The target is a coiled coil domain-containing protein from a Verrucomicrobiales bacterium: MEKDKAVAQLHKKIDKASRKIDELRLQTHLAKADAKTAFDKRVKTLEEQRNKLRNDIHHFQRNTSDAWEDLAEGCNSSWKELRTSLRNALNEYRSE

The starting binder is a nanobody (VHH), numbered sequentially along its chain: QVQLQESGGGLVQAGGSLRLSCAASGRTDSIDIMGWFRQAPGKEREFVAAIYWNIGITKYVDSVKGRFTISRDNSKNTVYLEMNSLKPEDTAVYYCGAKGPGGGRRASSPGGYYWGQGTQVTVSS

Predicted starting complex, target first:
Amino acid sequence: MEKDKAVAQLHKKIDKASRKIDELRLQTHLAKADAKTAFDKRVKTLEEQRNKLRNDIHHFQRNTSDAWEDLAEGCNSSWKELRTSLRNALNEYRSE
Amino acid sequence: QVQLQESGGGLVQAGGSLRLSCAASGRTDSIDIMGWFRQAPGKEREFVAAIYWNIGITKYVDSVKGRFTISRDNSKNTVYLEMNSLKPEDTAVYYCGAKGPGGGRRASSPGGYYWGQGTQVTVSS
Repeated sequence: MEKDKAVAQLHKKIDKASRKIDELRLQTHLAKADAKTAFDKRVKTLEEQRNKLRNDIHHFQRNTSDAWEDLAEGCNSSWKELRTSLRNALNEYRSE
Repeated sequence: QVQLQESGGGLVQAGGSLRLSCAASGRTDSIDIMGWFRQAPGKEREFVAAIYWNIGITKYVDSVKGRFTISRDNSKNTVYLEMNSLKPEDTAVYYCGAKGPGGGRRASSPGGYYWGQGTQVTVSS
């Protein structure tokens, strides 16, 4: 596995997720008052998870040591968490 | 519970190629890592290759780098091991493995994997 390829793929994933989160943030302004607080909270959580993943990618990208596998696993877990949370948020938006 | 089914093993001459397949079924939504280990007679099961499922990053043991390629089917819970330039020392039973969140963080560690039944690869000189 080439580290540069892996980092490029992770940046692509986080960029795509970030665009969806930004779209959801804009859509909270269109939400009815009784749903707006729940959506604001969900979008804030997504933004925090996106920021965590961004930090994990940064640490993975800068690492040159034998601990490479632990950092790769961190990115693996953080992406799974963000992806799951984003999917759940999109479903909640549609069913309100 | 994850169930794994390997296929693609066989007898091949040195320098030849084989493609192993492993299909996962059951609780596949919990898979974090899938990979291949091998066990030669009288030896312990050793790491060959793995893929971090959610991000697609691959890891290989040094002795197979440049010869073996692990990949996944985009539409299925299936991994492949494309083995090229096979050597007699690659002869082993190849096991497919899958780890979920509770199985430990390192792909190269054998603990925490669910295992398939294994498929024999024999490389003759």

All structures and binding outcomes here are computed predictions, not measurements.

## Step 1: N54L and I57T

In the binder's CDR2, N54 hydrogen-bonds to the target's N76, W79 and R83 and rests against K80, while I57 lies on the target's A6, F60 and W68. Does N54L with I57T improve or worsen binding?

It worsens predicted binding greatly, and no reliable complex emerges. Losing a polar group at 54 and hydrophobic surface at 57 could each be costly. The starting design stays.

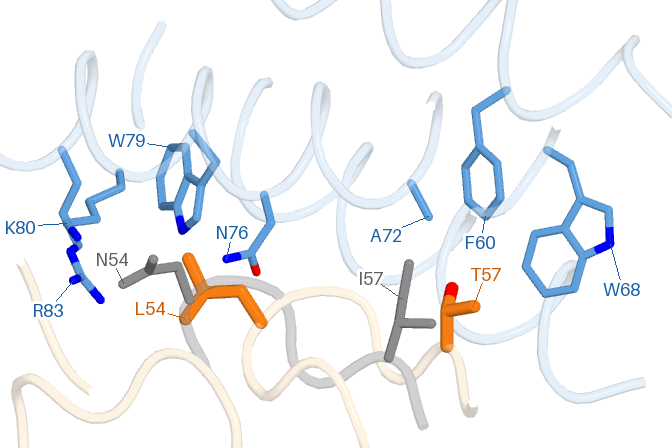
N54L and I57T, with old side chains in gray, new ones in orange, and target residues including F60, W68, N76 and R83 in blue. In every panel, a dashed line is a polar contact in that particular model; the discussion ignores those that don't recur across predictions.

## Step 2: D32S and S108M

D32 in CDR1 forms a salt bridge with target K80 and a backbone hydrogen bond to N76, but sits near the like-charged E73. S108 in CDR3 hydrogen-bonds to target E69. Is the variant with D32S and S108M a tighter or a looser binder than the start?

Tighter, by prediction, and both mutations carry forward. S32 keeps the backbone bond, and M108 only grazes E69. The backbone of binder D29 now bonds to K80, while binder R106 no longer rests on E69. Relief of the repulsion with E73 may outweigh the lost contacts, though neither mutation is tested alone.

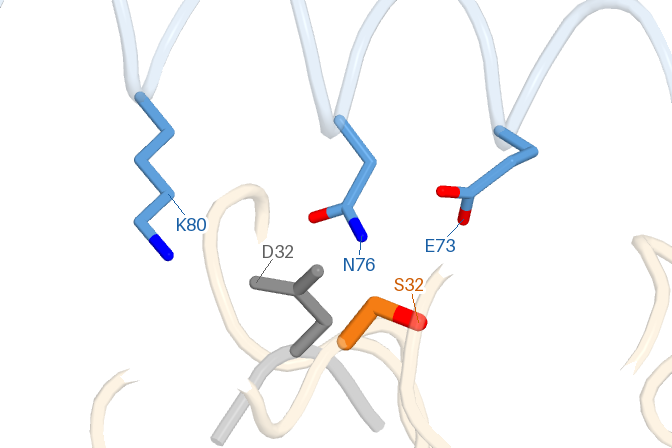
D32S beside the target's E73, N76 and K80.

## Step 3: I55T

I55 in CDR2 nestles among the target's L10, C75, N76 and W79, with its backbone bonded to N76. Would dropping I55T mean missing a better binder?

No, predicted binding falls steeply, and the nanobody has no dependable placement. Threonine is branched like isoleucine but shorter and polar, so it probably underfills this largely hydrophobic pocket and buries a hydroxyl there.

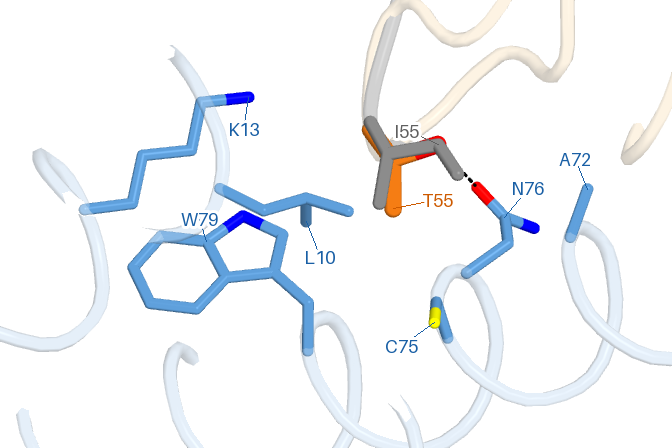
I55T among the target's L10, C75, N76 and W79.

## Step 4: G56A and I57V

Further along CDR2, G56 just brushes target M1, and I57 covers target A6, F60 and W68. Do G56A and I57V together strengthen or weaken binding?

Neither; the prediction is about neutral, and the pair is not kept. A56 still only brushes M1, while V57 gives up A6 but holds F60 and W68. Contact with the aromatic rings may be the main job of position 57.

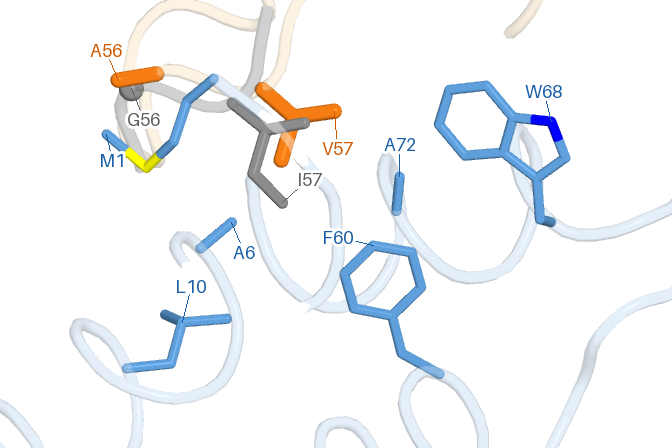
G56A and I57V near the target's M1, A6, F60 and W68.

## Step 5: S32P and A107D

The binder's S32 and A107 both hydrogen-bond through their backbones, to target N76 and E69 respectively. Relative to the best design so far, does S32P with A107D bind more tightly or more loosely?

Far more loosely, the prediction says, with no credible bound structure. Proline restricts the backbone and lacks an amide hydrogen, while aspartate brings negative charge toward E69. Either could be responsible.

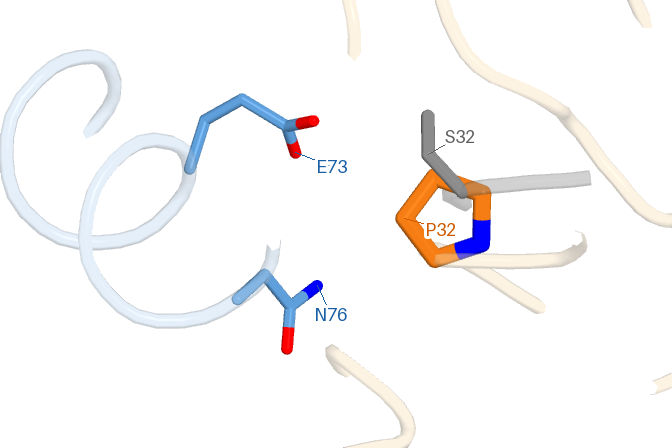
S32P next to the target's E73 and N76.

## Step 6: S32L and N54T

Binder S32 and N54 share target N76 as a hydrogen-bond partner, and N54 also reaches W79, K80 and R83. If you pass over S32L with N54T, do you lose a better binder?

No, this variant is expected to bind much worse, and its contacts cannot be trusted. Leucine may crowd a polar spot, or threonine may be too short to stand in for asparagine.

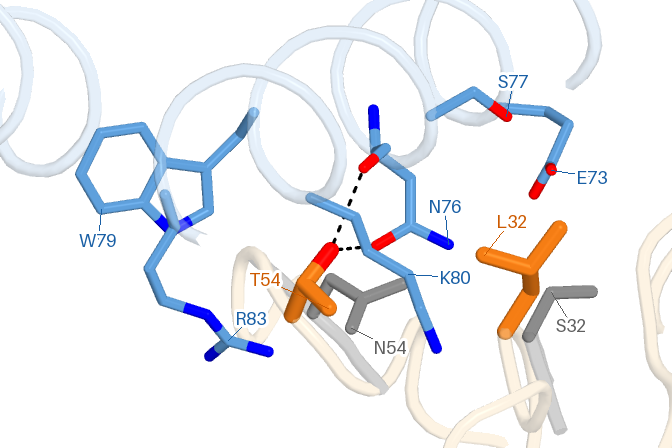
S32L and N54T with the target's E73, N76, W79, K80 and R83.

## Step 7: N54D and T58N

In CDR2, the N54 side chain hydrogen-bonds to target N76 and R83, and T58 bonds to the backbone of target M1. Does combining N54D and T58N help or harm binding?

It harms computed binding badly, leaving no convincing complex. Aspartate might seem a good match for the target's positive K80 and R83, but its side chain cannot donate a hydrogen bond as asparagine's can. That may matter, as may a disturbance beside M1.

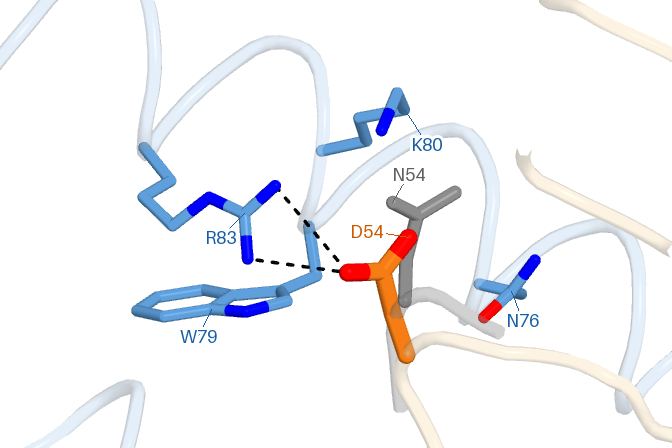
N54D facing the target's N76, W79, K80 and R83.

## Step 8: N54D and I57F

Binder N54 sits by target N76, K80 and R83, and binder I57 by target A6, F60 and W68. Is N54D with I57F tighter or looser than the best design so far?

Much looser in the prediction, which finds no settled arrangement. Phenylalanine may be too bulky for the space. N54D is common to this loss and the previous one, which casts suspicion on it without isolating it.

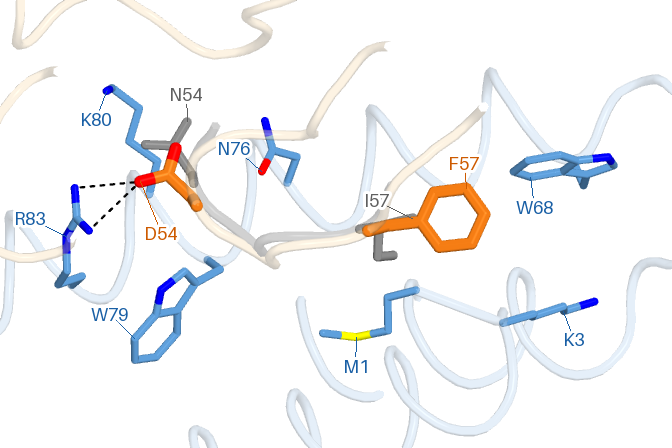
N54D and I57F with the target's W68, N76, K80 and R83.

## Step 9: I33Y and R106W

I33 in CDR1 has only slight contact with target E73, and R106 in CDR3 skims the target's D66, E69 and D70. Would discarding I33Y with R106W cost you a better binder?

No, modelled binding drops sharply, with no trustworthy interface. Such light original contacts do not explain the loss. Large rings might crowd the loops, or the acidic patch might suit tryptophan poorly.

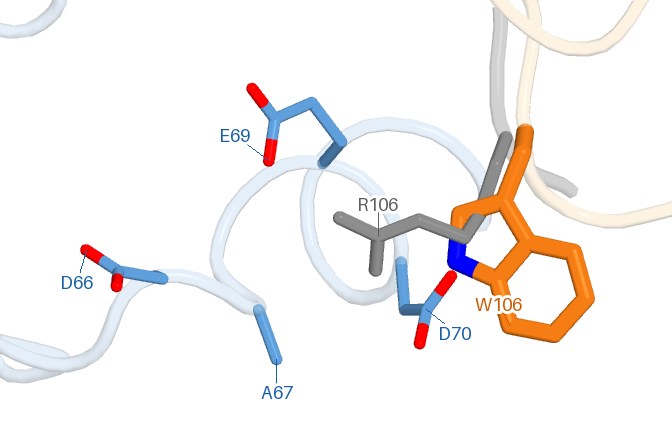
R106W by the target's D66, A67, E69 and D70.

## Step 10: N54Y

Binder N54 hydrogen-bonds to target N76, W79 and R83 and leans on K80. Does N54Y alone improve or worsen binding?

Neither; predicted binding is about the same, so N54 stays. Y54 keeps the backbone bond to N76 and lies against N76, K80 and R83. Binder I55 gains contact with target A72, while binder Y52 loses its packing against N76. The ring's broad surface plausibly makes up for the missing hydrogen bonds.

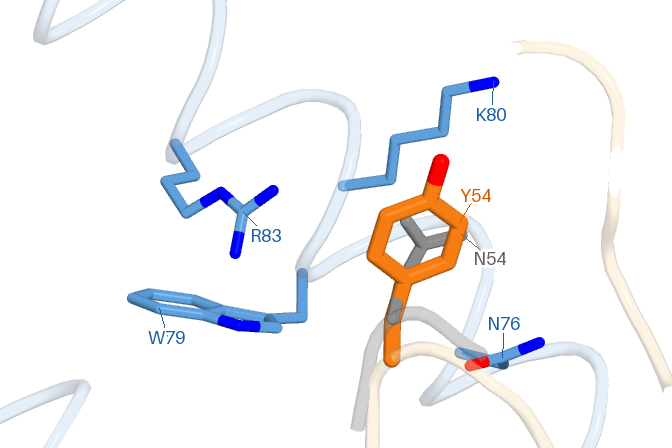
N54Y alongside the target's N76, W79, K80 and R83.

## Step 11: N54G

N54G removes the binder side chain that meets target N76, K80 and R83. Compared with the best design so far, is the result tighter or looser?

Far looser, as computed, and no reliable binding mode appears. Since tyrosine is tolerated, this position seems to need a side chain that engages those residues. Glycine may also make CDR2 too flexible.

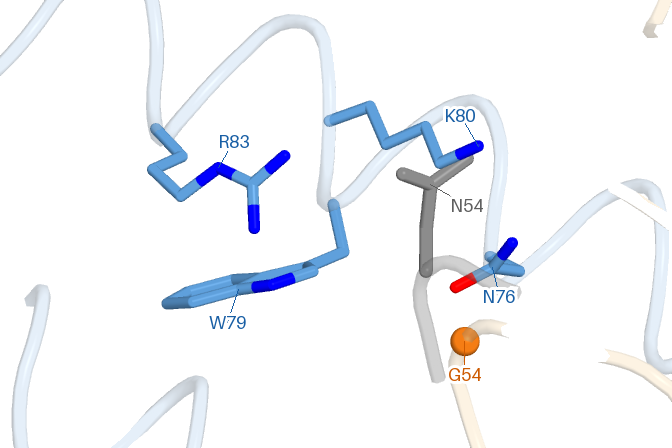
N54G near the target's N76, W79, K80 and R83.

## Step 12: S30Q and Y52V

S30 in CDR1 hardly meets target K80. Y52 in CDR2 lies across target A72, E73 and N76 and hydrogen-bonds to the backbone of E69. Would leaving out S30Q with Y52V mean overlooking a better binder?

No, predicted binding declines severely, and the complex is too uncertain to read. Valine cannot span the helix as tyrosine does, making it the likelier cause, although S30Q may contribute.

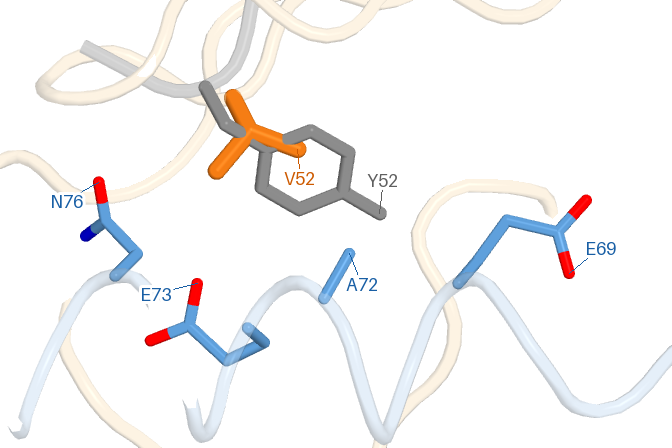
Y52V opposite the target's E69, A72, E73 and N76.

## Step 13: I57E and K59A

Binder I57 touches target A6, F60 and W68. Nearby in CDR2, K59 rests on target W68 and forms a salt bridge with E69. Do I57E and K59A together improve or worsen binding to the target?

They worsen predicted binding severely, leaving no clear placement on the target. The pair puts a charge against a hydrophobic patch and removes a positive partner for E69, and both changes are probably unfavorable.

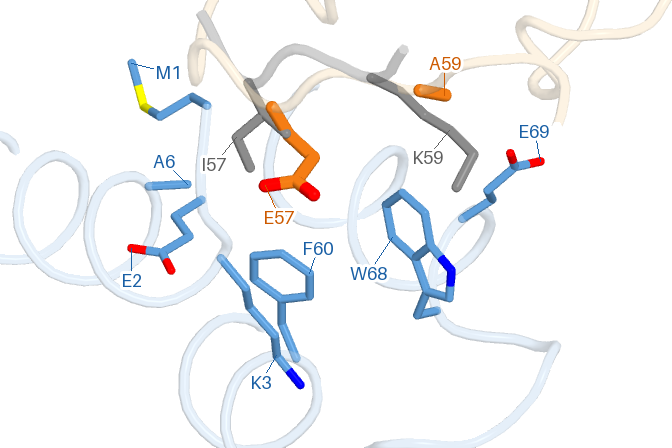
I57E and K59A with the target's A6, F60, W68 and E69.

## Step 14: Y52N and W53Q

Binder Y52 contacts target E69, A72, E73 and N76, whereas its neighbor W53 only grazes N76. Does Y52N with W53Q hold the target more tightly or more loosely than the best design so far?

It is predicted to hold far more loosely, and yields no dependable structure. Replacing both rings with small amides probably costs packing at 52 and perhaps support for the loop at 53.

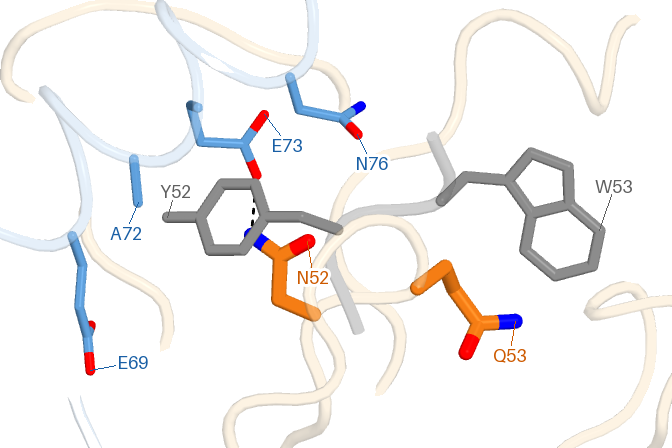
Y52N and W53Q beside the target's E69, A72, E73 and N76.

## Step 15: Y52W

The ring of binder Y52 covers target A72, E73 and N76, and its hydroxyl bonds to the E69 backbone. Would skipping Y52W mean missing a better binder?

Yes, it is predicted to bind better, and it joins the best design so far. W52 retains the old packing, extends it to target W68 and E69, and hydrogen-bonds to E73 in place of E69. The larger indole likely helps by covering more of the helix while still offering a hydrogen-bond donor.

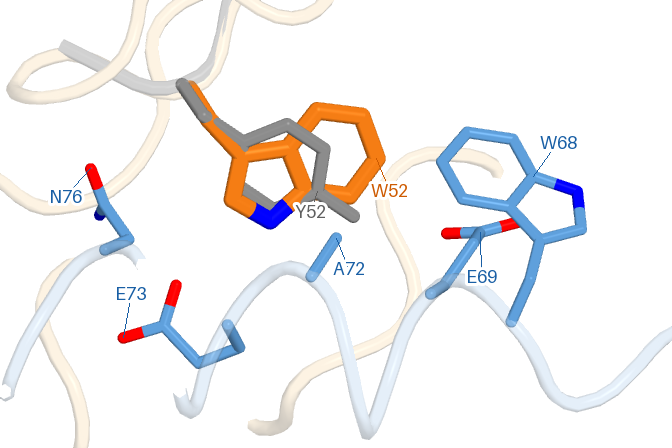
Y52W with the target's W68, E69, A72, E73 and N76.

## Step 16: W52L

Binder W52 now stretches from target W68 to N76 and hydrogen-bonds to E73. Does W52L improve or worsen binding?

It worsens modelled binding greatly. L52 touches only A72, E73 and N76, and the nanobody shifts. Binder K59 and A107 gain polar contacts with E73, but I55 loses target W79, K59 loses target W68, and T58 loses a hydrogen bond to target M1. Hydrophobicity alone seems insufficient at 52, where a broad ring may also keep neighboring contacts aligned.

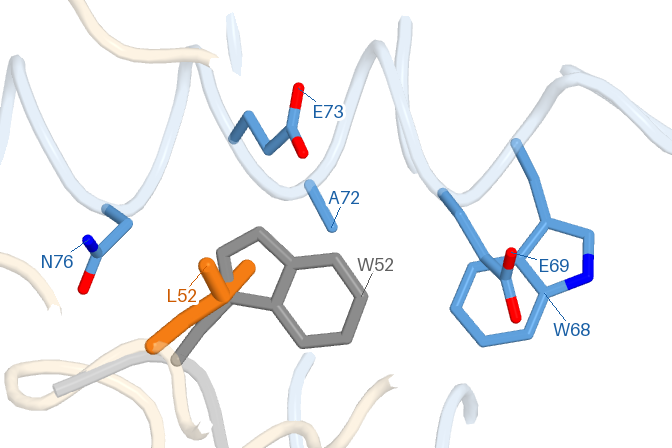
W52L across from the target's W68, E69, A72, E73 and N76.

## Step 17: W52Q and T58I

Binder W52 lies along the target helix around A72 and E73, and the hydroxyl of binder T58 bonds to the backbone of target M1. Is W52Q with T58I tighter or looser than the best design so far?

Much looser, according to the prediction, with no credible complex. Glutamine can hydrogen-bond but has no broad ring, and isoleucine lacks the hydroxyl. The lost ring fits the earlier results at 52, though T58I could share the blame.

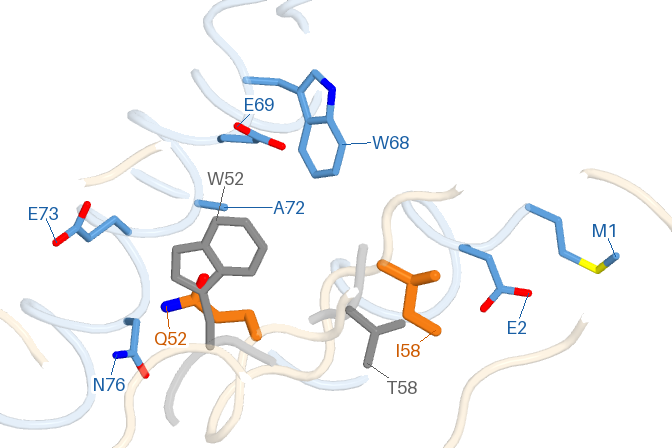
W52Q and T58I near the target's M1, W68, E69, E73 and N76.

## Step 18: I57V and R106S

Binder I57 sits on target A6, F60 and W68, while R106 in CDR3 makes only glancing contact with target D66, E69 and D70. Would setting aside I57V with R106S lose you a better binder?

Yes, predicted binding is far better, and both mutations are kept. V57 holds F60 and W68, and S106 hydrogen-bonds to E69. Binder G56 and T58 gain backbone-to-backbone bonds with target M1, while binder R105 stops resting on target E73.

Smaller side chains may let both loops settle more closely. I57V looks neutral in step 4, but with a different partner mutation and before Y52W, so neither change can claim the gain alone.

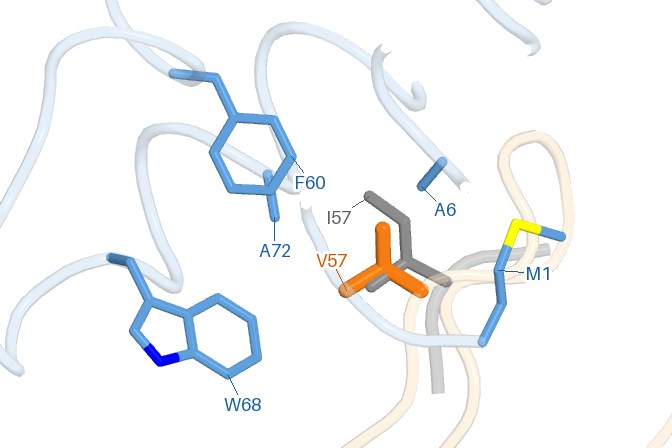
I57V among the target's M1, A6, F60, W68 and A72.

## Step 19: S32D and P101T

Binder S32 now hydrogen-bonds to target E73 and N76, and P101 in CDR3 lightly touches E73. Do S32D and P101T strengthen or weaken binding?

They weaken predicted binding greatly and are not kept. D32 regains the salt bridge to target K80 but again sits near the negative E73. T101 has no consistent target contact, and binder K59 loses its salt bridge to target E69. Repulsion at 32 would agree with step 2, though removing proline may also reshape CDR3.

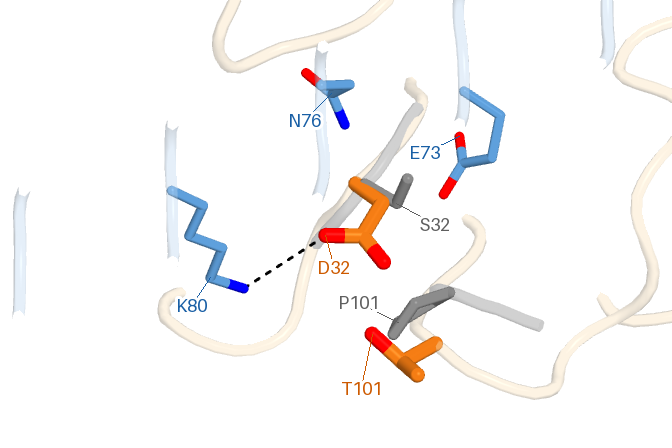
S32D and P101T with the target's E73, N76 and K80.

## What the predictions favor

The best design overall carries D32S, Y52W, I57V, R106S and S108M. It is predicted to bind far better than the start, with a confidently modelled interface.

Its sequence is: QVQLQESGGGLVQAGGSLRLSCAASGRTDSISIMGWFRQAPGKEREFVAAIWWNIGVTKYVDSVKGRFTISRDNSKNTVYLEMNSLKPEDTAVYYCGAKGPGGGRSAMSPGGYYWGQGTQVTVSS

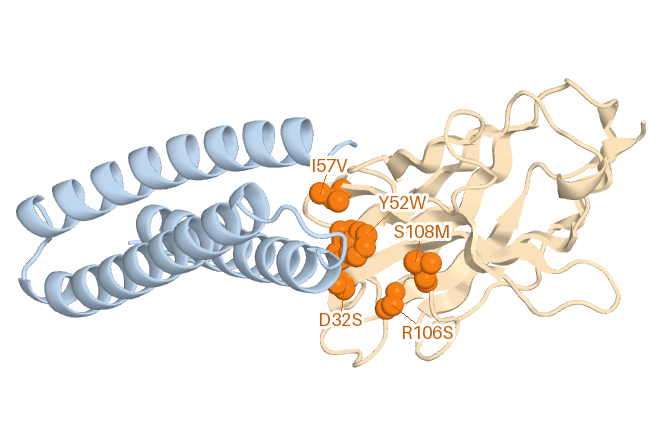
The whole final complex, with the target in pale blue, the binder in pale orange, and side chains that differ from the start as orange spheres.

The predictions favor a binder whose CDR2 carries the interface. Position 52 does best with a broad aromatic ring, especially tryptophan, lying along the target helix from W68 to N76. Position 54 accepts asparagine or tyrosine, uncharged polar residues that reach target N76, K80 and R83. Isoleucine at 55 suits the pocket by target L10 and W79, and valine or isoleucine at 57 suits target F60 and W68. Binder G56 and T58 hold the backbone of target M1, and K59 pairs with target E69.

Around this core, the favored designs have small hydrogen-bonding serines at 32 and 106, facing the target's acidic E73 and E69, although each arrives with another mutation.

The clearest things to avoid are leucine in place of the ring at 52, glycine at 54 and threonine at 55. Paired mutations also suggest, less firmly, keeping acidic side chains away from target E69 and E73, and keeping polar, charged or bulky ones out of binder position 57.